The surface this binder covers is mostly helical, a patch of nonpolar side chains bordered by charged ones. It belongs to an HPr family phosphocarrier protein from Sporolactobacillus, and the 63-residue minibinder lays its second and third helices across it. Every structure and binding verdict here comes from computation rather than experiment.

Target sequence: MKSIFSFKVYAVAFHVKQMIRFYRYCEKMQQTVYVYGKSKVEQIHQLPELLSVLIANLSRDEECLVVVEGDKAGQLKNVLATLRKRMVLENKAVCFA

Starting binder: NKLEYFVSKLKEAVENGDEAAIPSTLEKAISYFRKNGYKSEDDLIDVLAEIVEAVIEAARKRQ

Backbone model:
């Protein structure tokens, strides 16, 4: 059964390593990734495309919506949650420092 | 060094609004570090993250 989930990416709290690791899991599991920015919507087929869209939108302090679709999207939602738990310590330093 | 080179090229592309130069420069950086610099996938991820963070932060400060 195909599922879909999405999450926002902001320049203020952007964690490039987390995003790259998450995308590599999506790529390995052959799930479809889209990035919705203010000026463009792109389906992402490889890492340079992902980073290019993120650079273009986050450089203008504009948020992006990342959408994941596929029969394993639910598993990737759990992967993202796990990656975010590891980042909470880093985000606490950024947010409260 | 090559990290500073790629950061500089990407900053220039963002500053000039050269949309095509951003993905092409990133592809070159990935190719270069795969051939010449990284020992593992994590090392490649670290280098790419450093490049992207530097470019985004520099561009946001110029707003």
């Amino acid at each position: 059964m195909k599922s879909i989930f999405s999450f926002k990416v902001y320049a203020v709290a952007f964690h490039v390593k987390q995003m790259i690791r998450f995308y590599r899991y999506c790529e390995k599991m052959q799930q479809t990734v889209y990035v919705y920015g203010k000026s463009k919507v792109e389906q992402i087929h490889q890492l340079p495309e992902l980073l290019s869209v993120l650079i273009a939108n986050l450089s203008r302090d504009e948020e992006c919506l990342v959408v994941v679709e596929g029969d394993k999207a639910g598993q990737l939602k759990n992967v993202l949650a796990t990656l975010r738990k590891r980042m909470v310590l880093e985000n606490k330093a950024v947010c409260f420092a | 060094n090559k990290l500073e080179y790629f950061v500089s090229k990407l900053k220039e592309a963002v500053e000039n609004g050269d949309e095509a130069a951003i993905p092409s420069t990133l592809e070159k950086a990935i190719s270069y570090f795969r051939k010449n610099g990284y020992k593992s996938e994590d090392d490649l991820i670290d280098v790419l993250a450093e490049i992207v963070e530097a470019v985004i932060e520099a561009a946001r400060k110029r707003q």

Each variant is made from, and compared with, the best design so far, called the incumbent. Mutations are always in the binder and carry forward only when the variant becomes the incumbent.

Does R34K, at a binder arginine in helix 2 that lies near the like charge of target R24, disrupt association with the target?

No, predicted association is essentially unaffected, and the starting design stays. Lysine puts a positive charge near the same target arginine, so any repulsion probably remains.

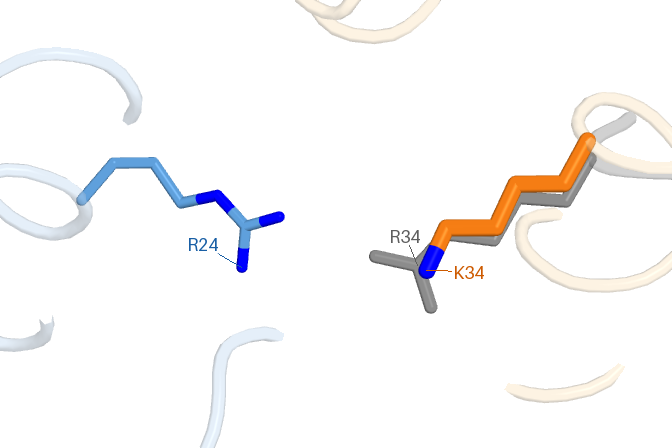
R34K beside target R24, with the old side chain in gray, the new one in orange and the target residue in blue. Throughout, dashed lines are the polar contacts of just the one model drawn; a bond that most other predictions lack is treated as absent in the text.

Binder E41, in helix 3, forms a salt bridge with target R24. Would E41D hurt how the binder sticks?

No, it is predicted to have no real effect, so E41 stays. Aspartate is one carbon shorter but still makes the bridge, which suggests that either acid can reach.

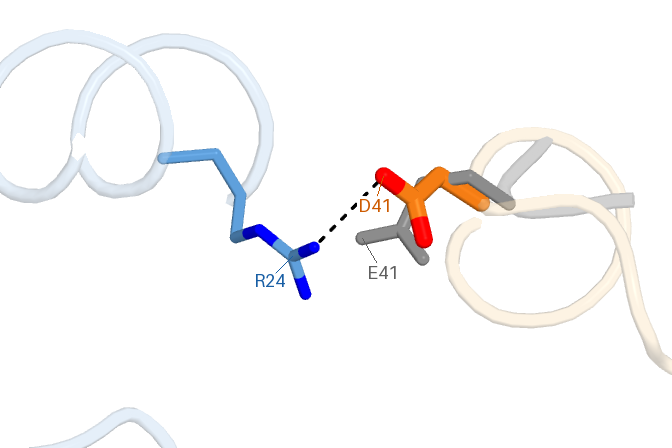
E41D, shown with target R24.

In helix 2, binder I22 rests on target S52 and I55, and binder L26 on target P48, L51 and S52. What is the expected effect of I22M+L26F?

It is expected to enhance binding, and this variant becomes the incumbent. M22 keeps the isoleucine's partners, while F26 holds target P48 and L51 and trades S52 for I55. Elsewhere, binder E19, L48 and V55 gain contact with target A56, L51 and I55, respectively. The larger aromatic ring may fill the nonpolar patch better and help both helices settle, though the two mutations' contributions cannot be separated.

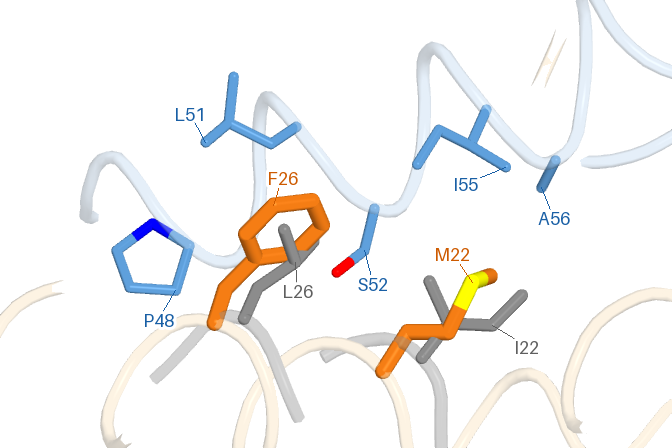
I22M+L26F among target P48, L51, S52, I55 and A56.

In helix 3, binder D42 forms a salt bridge with target R21, and binder L48 leans on target L51. Does D42P+L48I disrupt association?

Yes, modelled association is weaker, and the pair is dropped. P42 has no lasting contact, and I48 only grazes target I20 and L51. Binder P23 gains target P48, but binder I30 loses it, and binder V55 parts from target I55. The missing salt bridge, proline's constraint on the backbone or isoleucine's different branching could each be responsible.

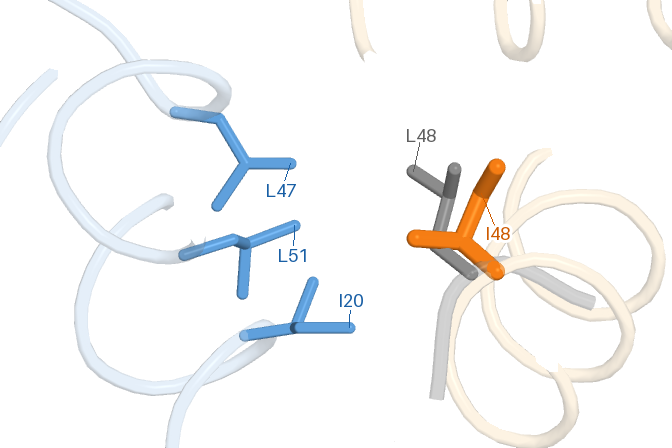
L48I, shown with target I20, L47 and L51.

Would I30V, at a helix 2 residue that sits against target P48, hurt how the binder sticks?

Yes, it is predicted to hurt, so I30 stays. Valine no longer makes steady contact with the target. It is just one carbon smaller, which suggests that this position needs isoleucine's reach to meet the proline ring.

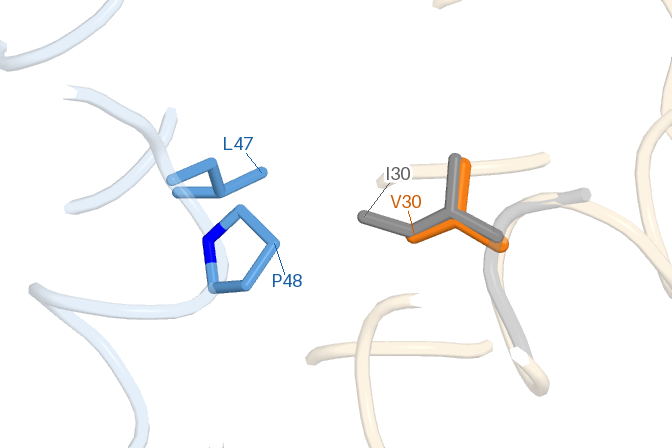
I30V near target L47 and P48.

Binder P23 touches target S52 from helix 2, and binder A49 touches target V16 and K17 from helix 3. What should P23L+A49Q do to binding?

It is expected to have little effect, and the incumbent stands. L23 lies against target P48 and E49, the binder backbone at 22 and 23 hydrogen-bonds to target S52, and Q49 keeps alanine's partners. However, binder V52 loses target L51, and binder E19 leaves target A56 and R60 for a salt bridge with K40, close to the target's negative E42. The gains and losses may cancel.

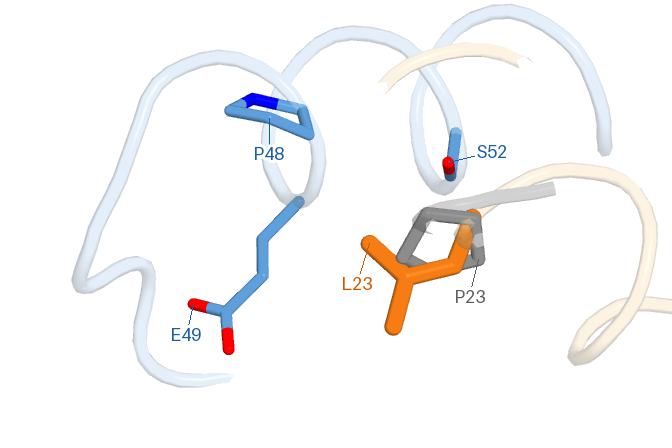
P23L, shown with target P48, E49 and S52.

Does P23T alone, replacing that same proline against target S52, disrupt association?

No, computed association is about the same, and P23 remains. Threonine meets target P48 and E49 and hydrogen-bonds to S52 through both backbone and side chain. Binder V14 gains target I55, and binder E19 again swaps target R60 for K40, near E42. Binder L48 and V52 both lose target L51, so the new polar bonds may be offset by poorer nonpolar packing.

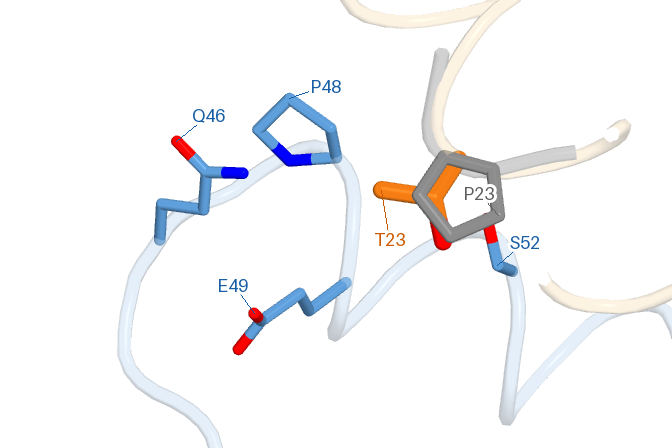
P23T among target Q46, P48, E49 and S52.

Binder G17 is a loop residue with no stable target contact, while binder M22 lies on target S52 and I55. Would G17K+M22N hurt the binder's hold?

No, the prediction is for no real change, and neither mutation is kept. The new lysine just brushes target R60, and N22 scarcely reaches target S52 and I55. Binder F26 picks up target S52, and binder I45 picks up target R21. Methionine's packing appears dispensable here, although these other contacts may be compensating.

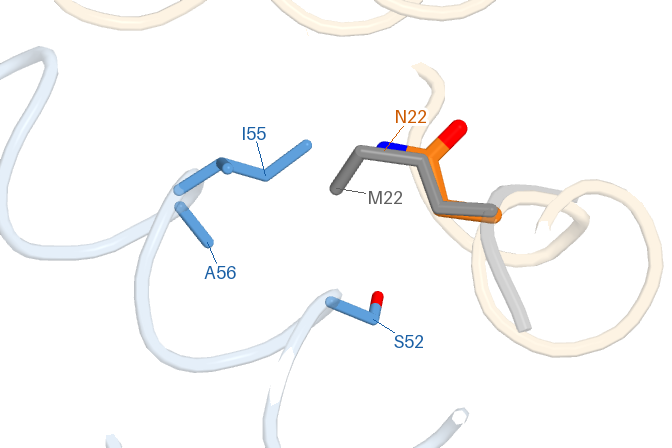
M22N near target S52, I55 and A56.

What is the expected effect of R34G, which removes the binder's positive side chain near target R24?

It is expected to diminish binding, so R34 stays. Glycine makes no steady target contact, and binder E19 gains a salt bridge with target K40 while nearing target E42. These contacts do not readily explain the loss. Since lysine is tolerated at 34, a plausible inference is that flexible glycine destabilizes helix 2, outweighing any relief from repulsion.

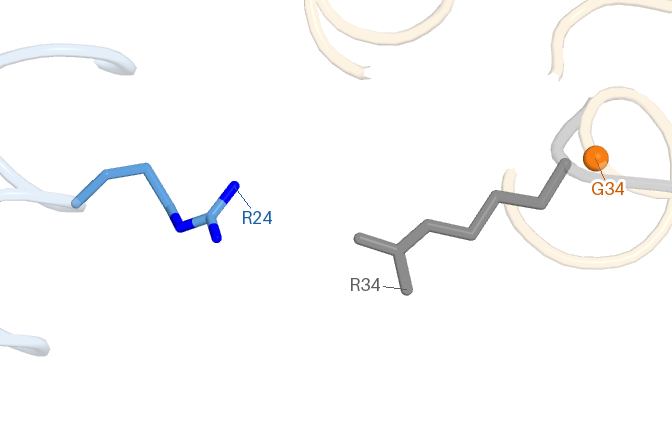
R34G, shown with target R24.

In helix 3, binder A49 sits against target V16 and K17, and binder E53 against that same valine. Does A49P+E53A disrupt association?

Yes, predicted association is severely disrupted, and the incumbent stands. P49 contacts target A13, V16, K17 and I20, while A53 only skims A13. Farther along, binder I56, A59 and R60 lose target F14, S59 and A11, respectively. Proline lacks the backbone hydrogen that a helix uses for bonding and may distort this one, though losing the glutamate could also matter.

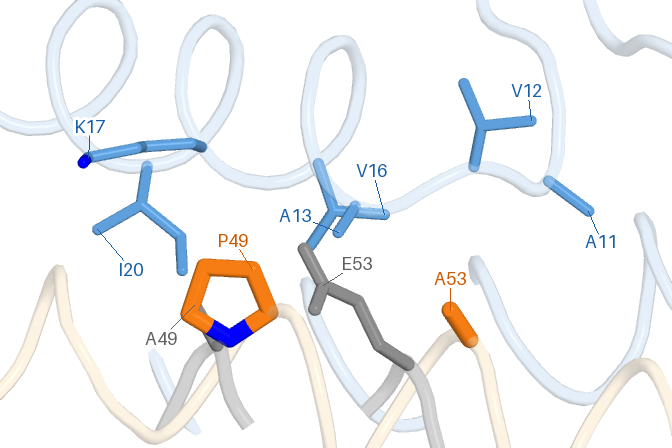
A49P+E53A with target A11, V12, A13, V16, K17 and I20.

Binder I56, in helix 3, nestles among target F14, I55 and L58. Would I56T hurt how the binder sticks?

Yes, it is predicted to hurt, and I56 stays. Threonine keeps target I55 and L58 but loses F14. Among other shifts, binder R60 loses target A11 and binder E19 loses target A56, while binder I30 gains target L47. A smaller side chain bearing a hydroxyl probably suits this greasy cluster poorly.

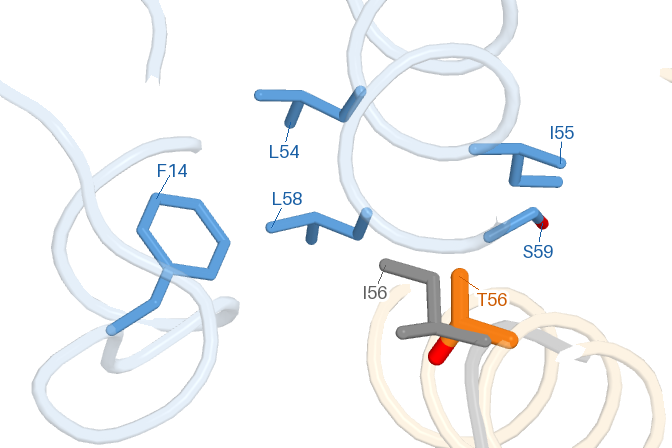
I56T among target F14, L54, I55, L58 and S59.

What should V55W, at a helix 3 valine that touches target I55, do to binding?

It is expected to diminish binding greatly, so V55 stays. Tryptophan still touches target I55, and binder I45 gains target R21, but binder E19, M22 and I56 lose target A56, S52 and L58, respectively. Losses on both helices suggest that the bulky ring wedges this end of the interface apart.

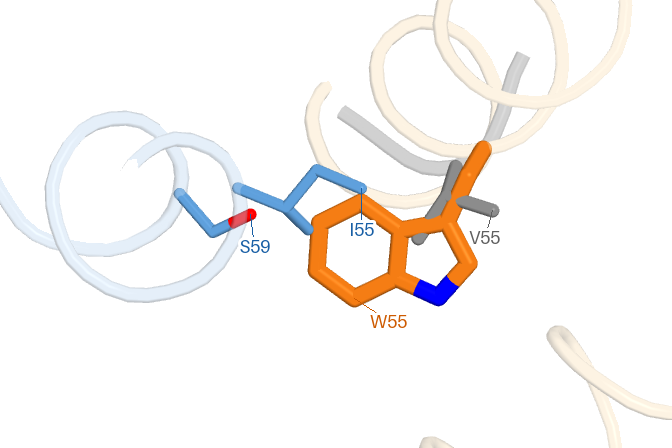
V55W beside target I55 and S59.

Binder I45 rests on target K17 and I20. Binder R60, late in helix 3, touches target A11 and S59, hydrogen-bonds to the target backbone at L58 and D61, and forms a salt bridge with target E62. Does I45V+R60S disrupt association?

Yes, modelled association weakens, and the pair is dropped. V45 keeps the same partners, but S60 holds none, and binder I56 loses target I55. The vanished arginine network is the likelier cause, although neither mutation is tested alone.

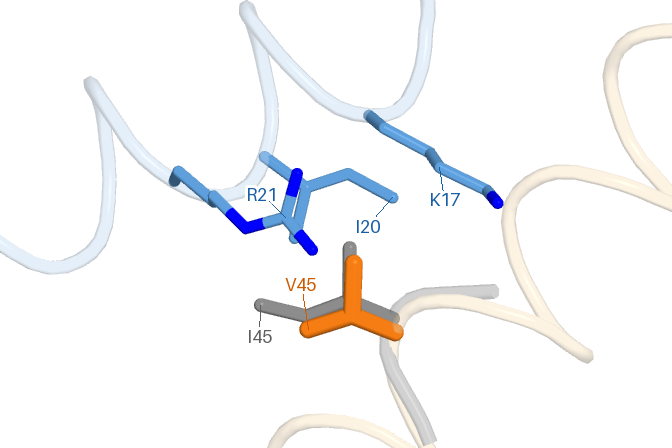
I45V, shown with target K17, I20 and R21.

In the incumbent, binder E19 in helix 2 touches target A56 and forms a salt bridge with target R60. Would E19Q hurt the binder's hold?

No, it is actually predicted to help, and this variant becomes the incumbent. Q19 gives up the salt bridge, keeps target A56 and hydrogen-bonds to target E42, while binder P23 gains target P48. The target mixes positive and negative charges here, so a neutral amide that can donate a hydrogen bond may fit better than an acid that E42 repels.

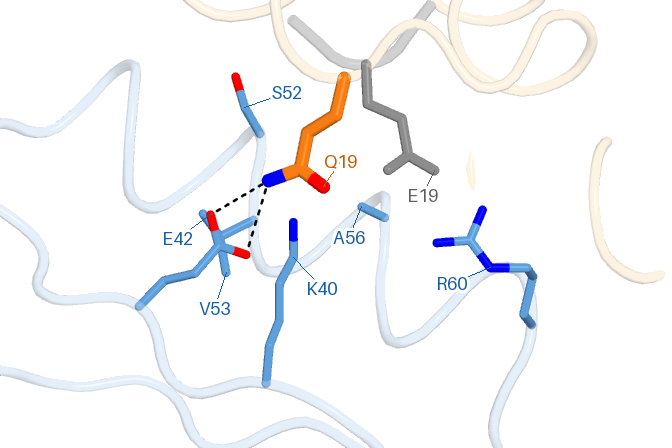
E19Q among target K40, E42, S52, V53, A56 and R60.

What is the expected effect of A49Q by itself, at the binder alanine facing target V16 and K17?

It is expected to have no appreciable effect, so A49 stays. Glutamine keeps both partners and adds a hydrogen bond to the backbone of target K17. Binder L48 gains target I20, while binder E53 loses target V16. There seems to be room for a longer, flexible side chain, but little net reward.

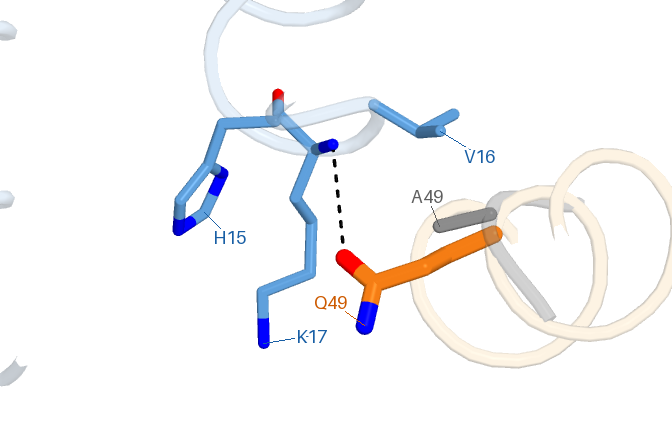
A49Q near target H15, V16 and K17.

Binder Q19 hydrogen-bonds to target E42 and touches A56, and binder A59 in helix 3 sits against target S59. Does Q19L+A59K disrupt association?

Yes, computed association is far weaker, and the incumbent stands. L19 keeps target A56 but cannot make the hydrogen bond. K59 still meets target S59, yet its neighbor, binder R60, loses target A11, S59 and the backbone bond to L58. The missing amide, a displaced arginine or both could account for the drop.

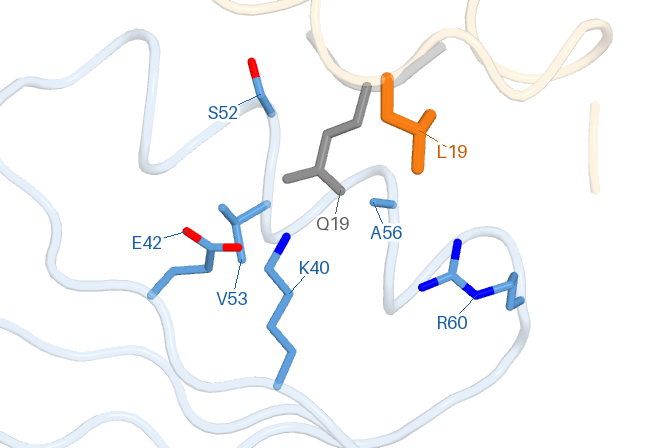
Q19L among target K40, E42, S52, V53, A56 and R60.

With binder L48 resting on target L51 and binder A59 on target S59, would L48V+A59L hurt how the binder sticks?

Yes, it is predicted to hurt badly, and neither mutation is kept. V48 contacts target I20 instead of L51, L59 stays on target S59, and binder Q19 loses its hydrogen bond to target E42. Valine may be too short at 48, or leucine too bulky at 59. Both readings fit the earlier variants, but neither position is ever changed alone.

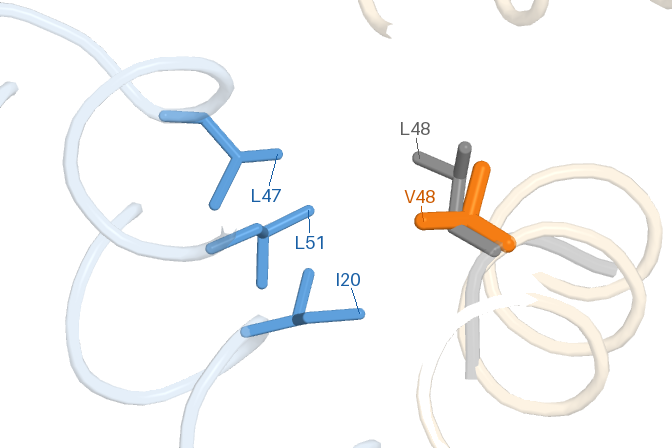
L48V, shown with target I20, L47 and L51.

Which design comes out best overall?

It is the starting binder with E19Q+I22M+L26F, which is predicted to bind far better than the original and has a confidently modelled interface.

Final binder: NKLEYFVSKLKEAVENGDQAAMPSTFEKAISYFRKNGYKSEDDLIDVLAEIVEAVIEAARKRQ

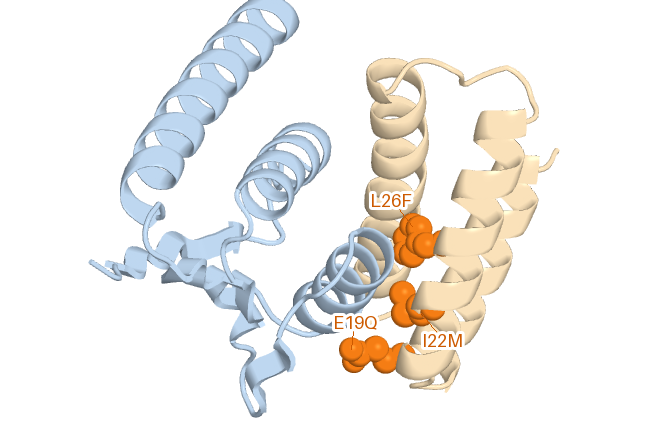
The final complex, with the target in pale blue, the binder in pale orange and the side chains changed by E19Q+I22M+L26F as orange spheres.

What does this target want from a binder?

The predictions favor a closely fitted nonpolar center. From helix 2, binder F26 and I30 cover the target's P48, L51 and I55 patch, with isoleucine preferred over valine at 30. Binder M22 arrives together with F26 but seems less essential. From helix 3, binder I45, L48, V52, V55 and I56 extend the packing to target F14, V16, I20 and L58. Position 55 favors a compact side chain over tryptophan, and 56 a hydrophobic one over threonine.

Around the rim, the predictions favor neutral glutamine at binder 19, facing target E42. The best design also retains acids at binder 41, 42 and 46, opposite target R24, R21 and K17, and an arginine at binder 60 that reaches the target's backbone and E62. Binder positions 23, 34, 41 and 49 accept some substitutions without predicted gain.

The predictions argue against glycine at binder 34 and, less certainly because the evidence comes from paired mutations, against proline in helix 3, isoleucine or valine at 48, large side chains at 59 and a short one at 60.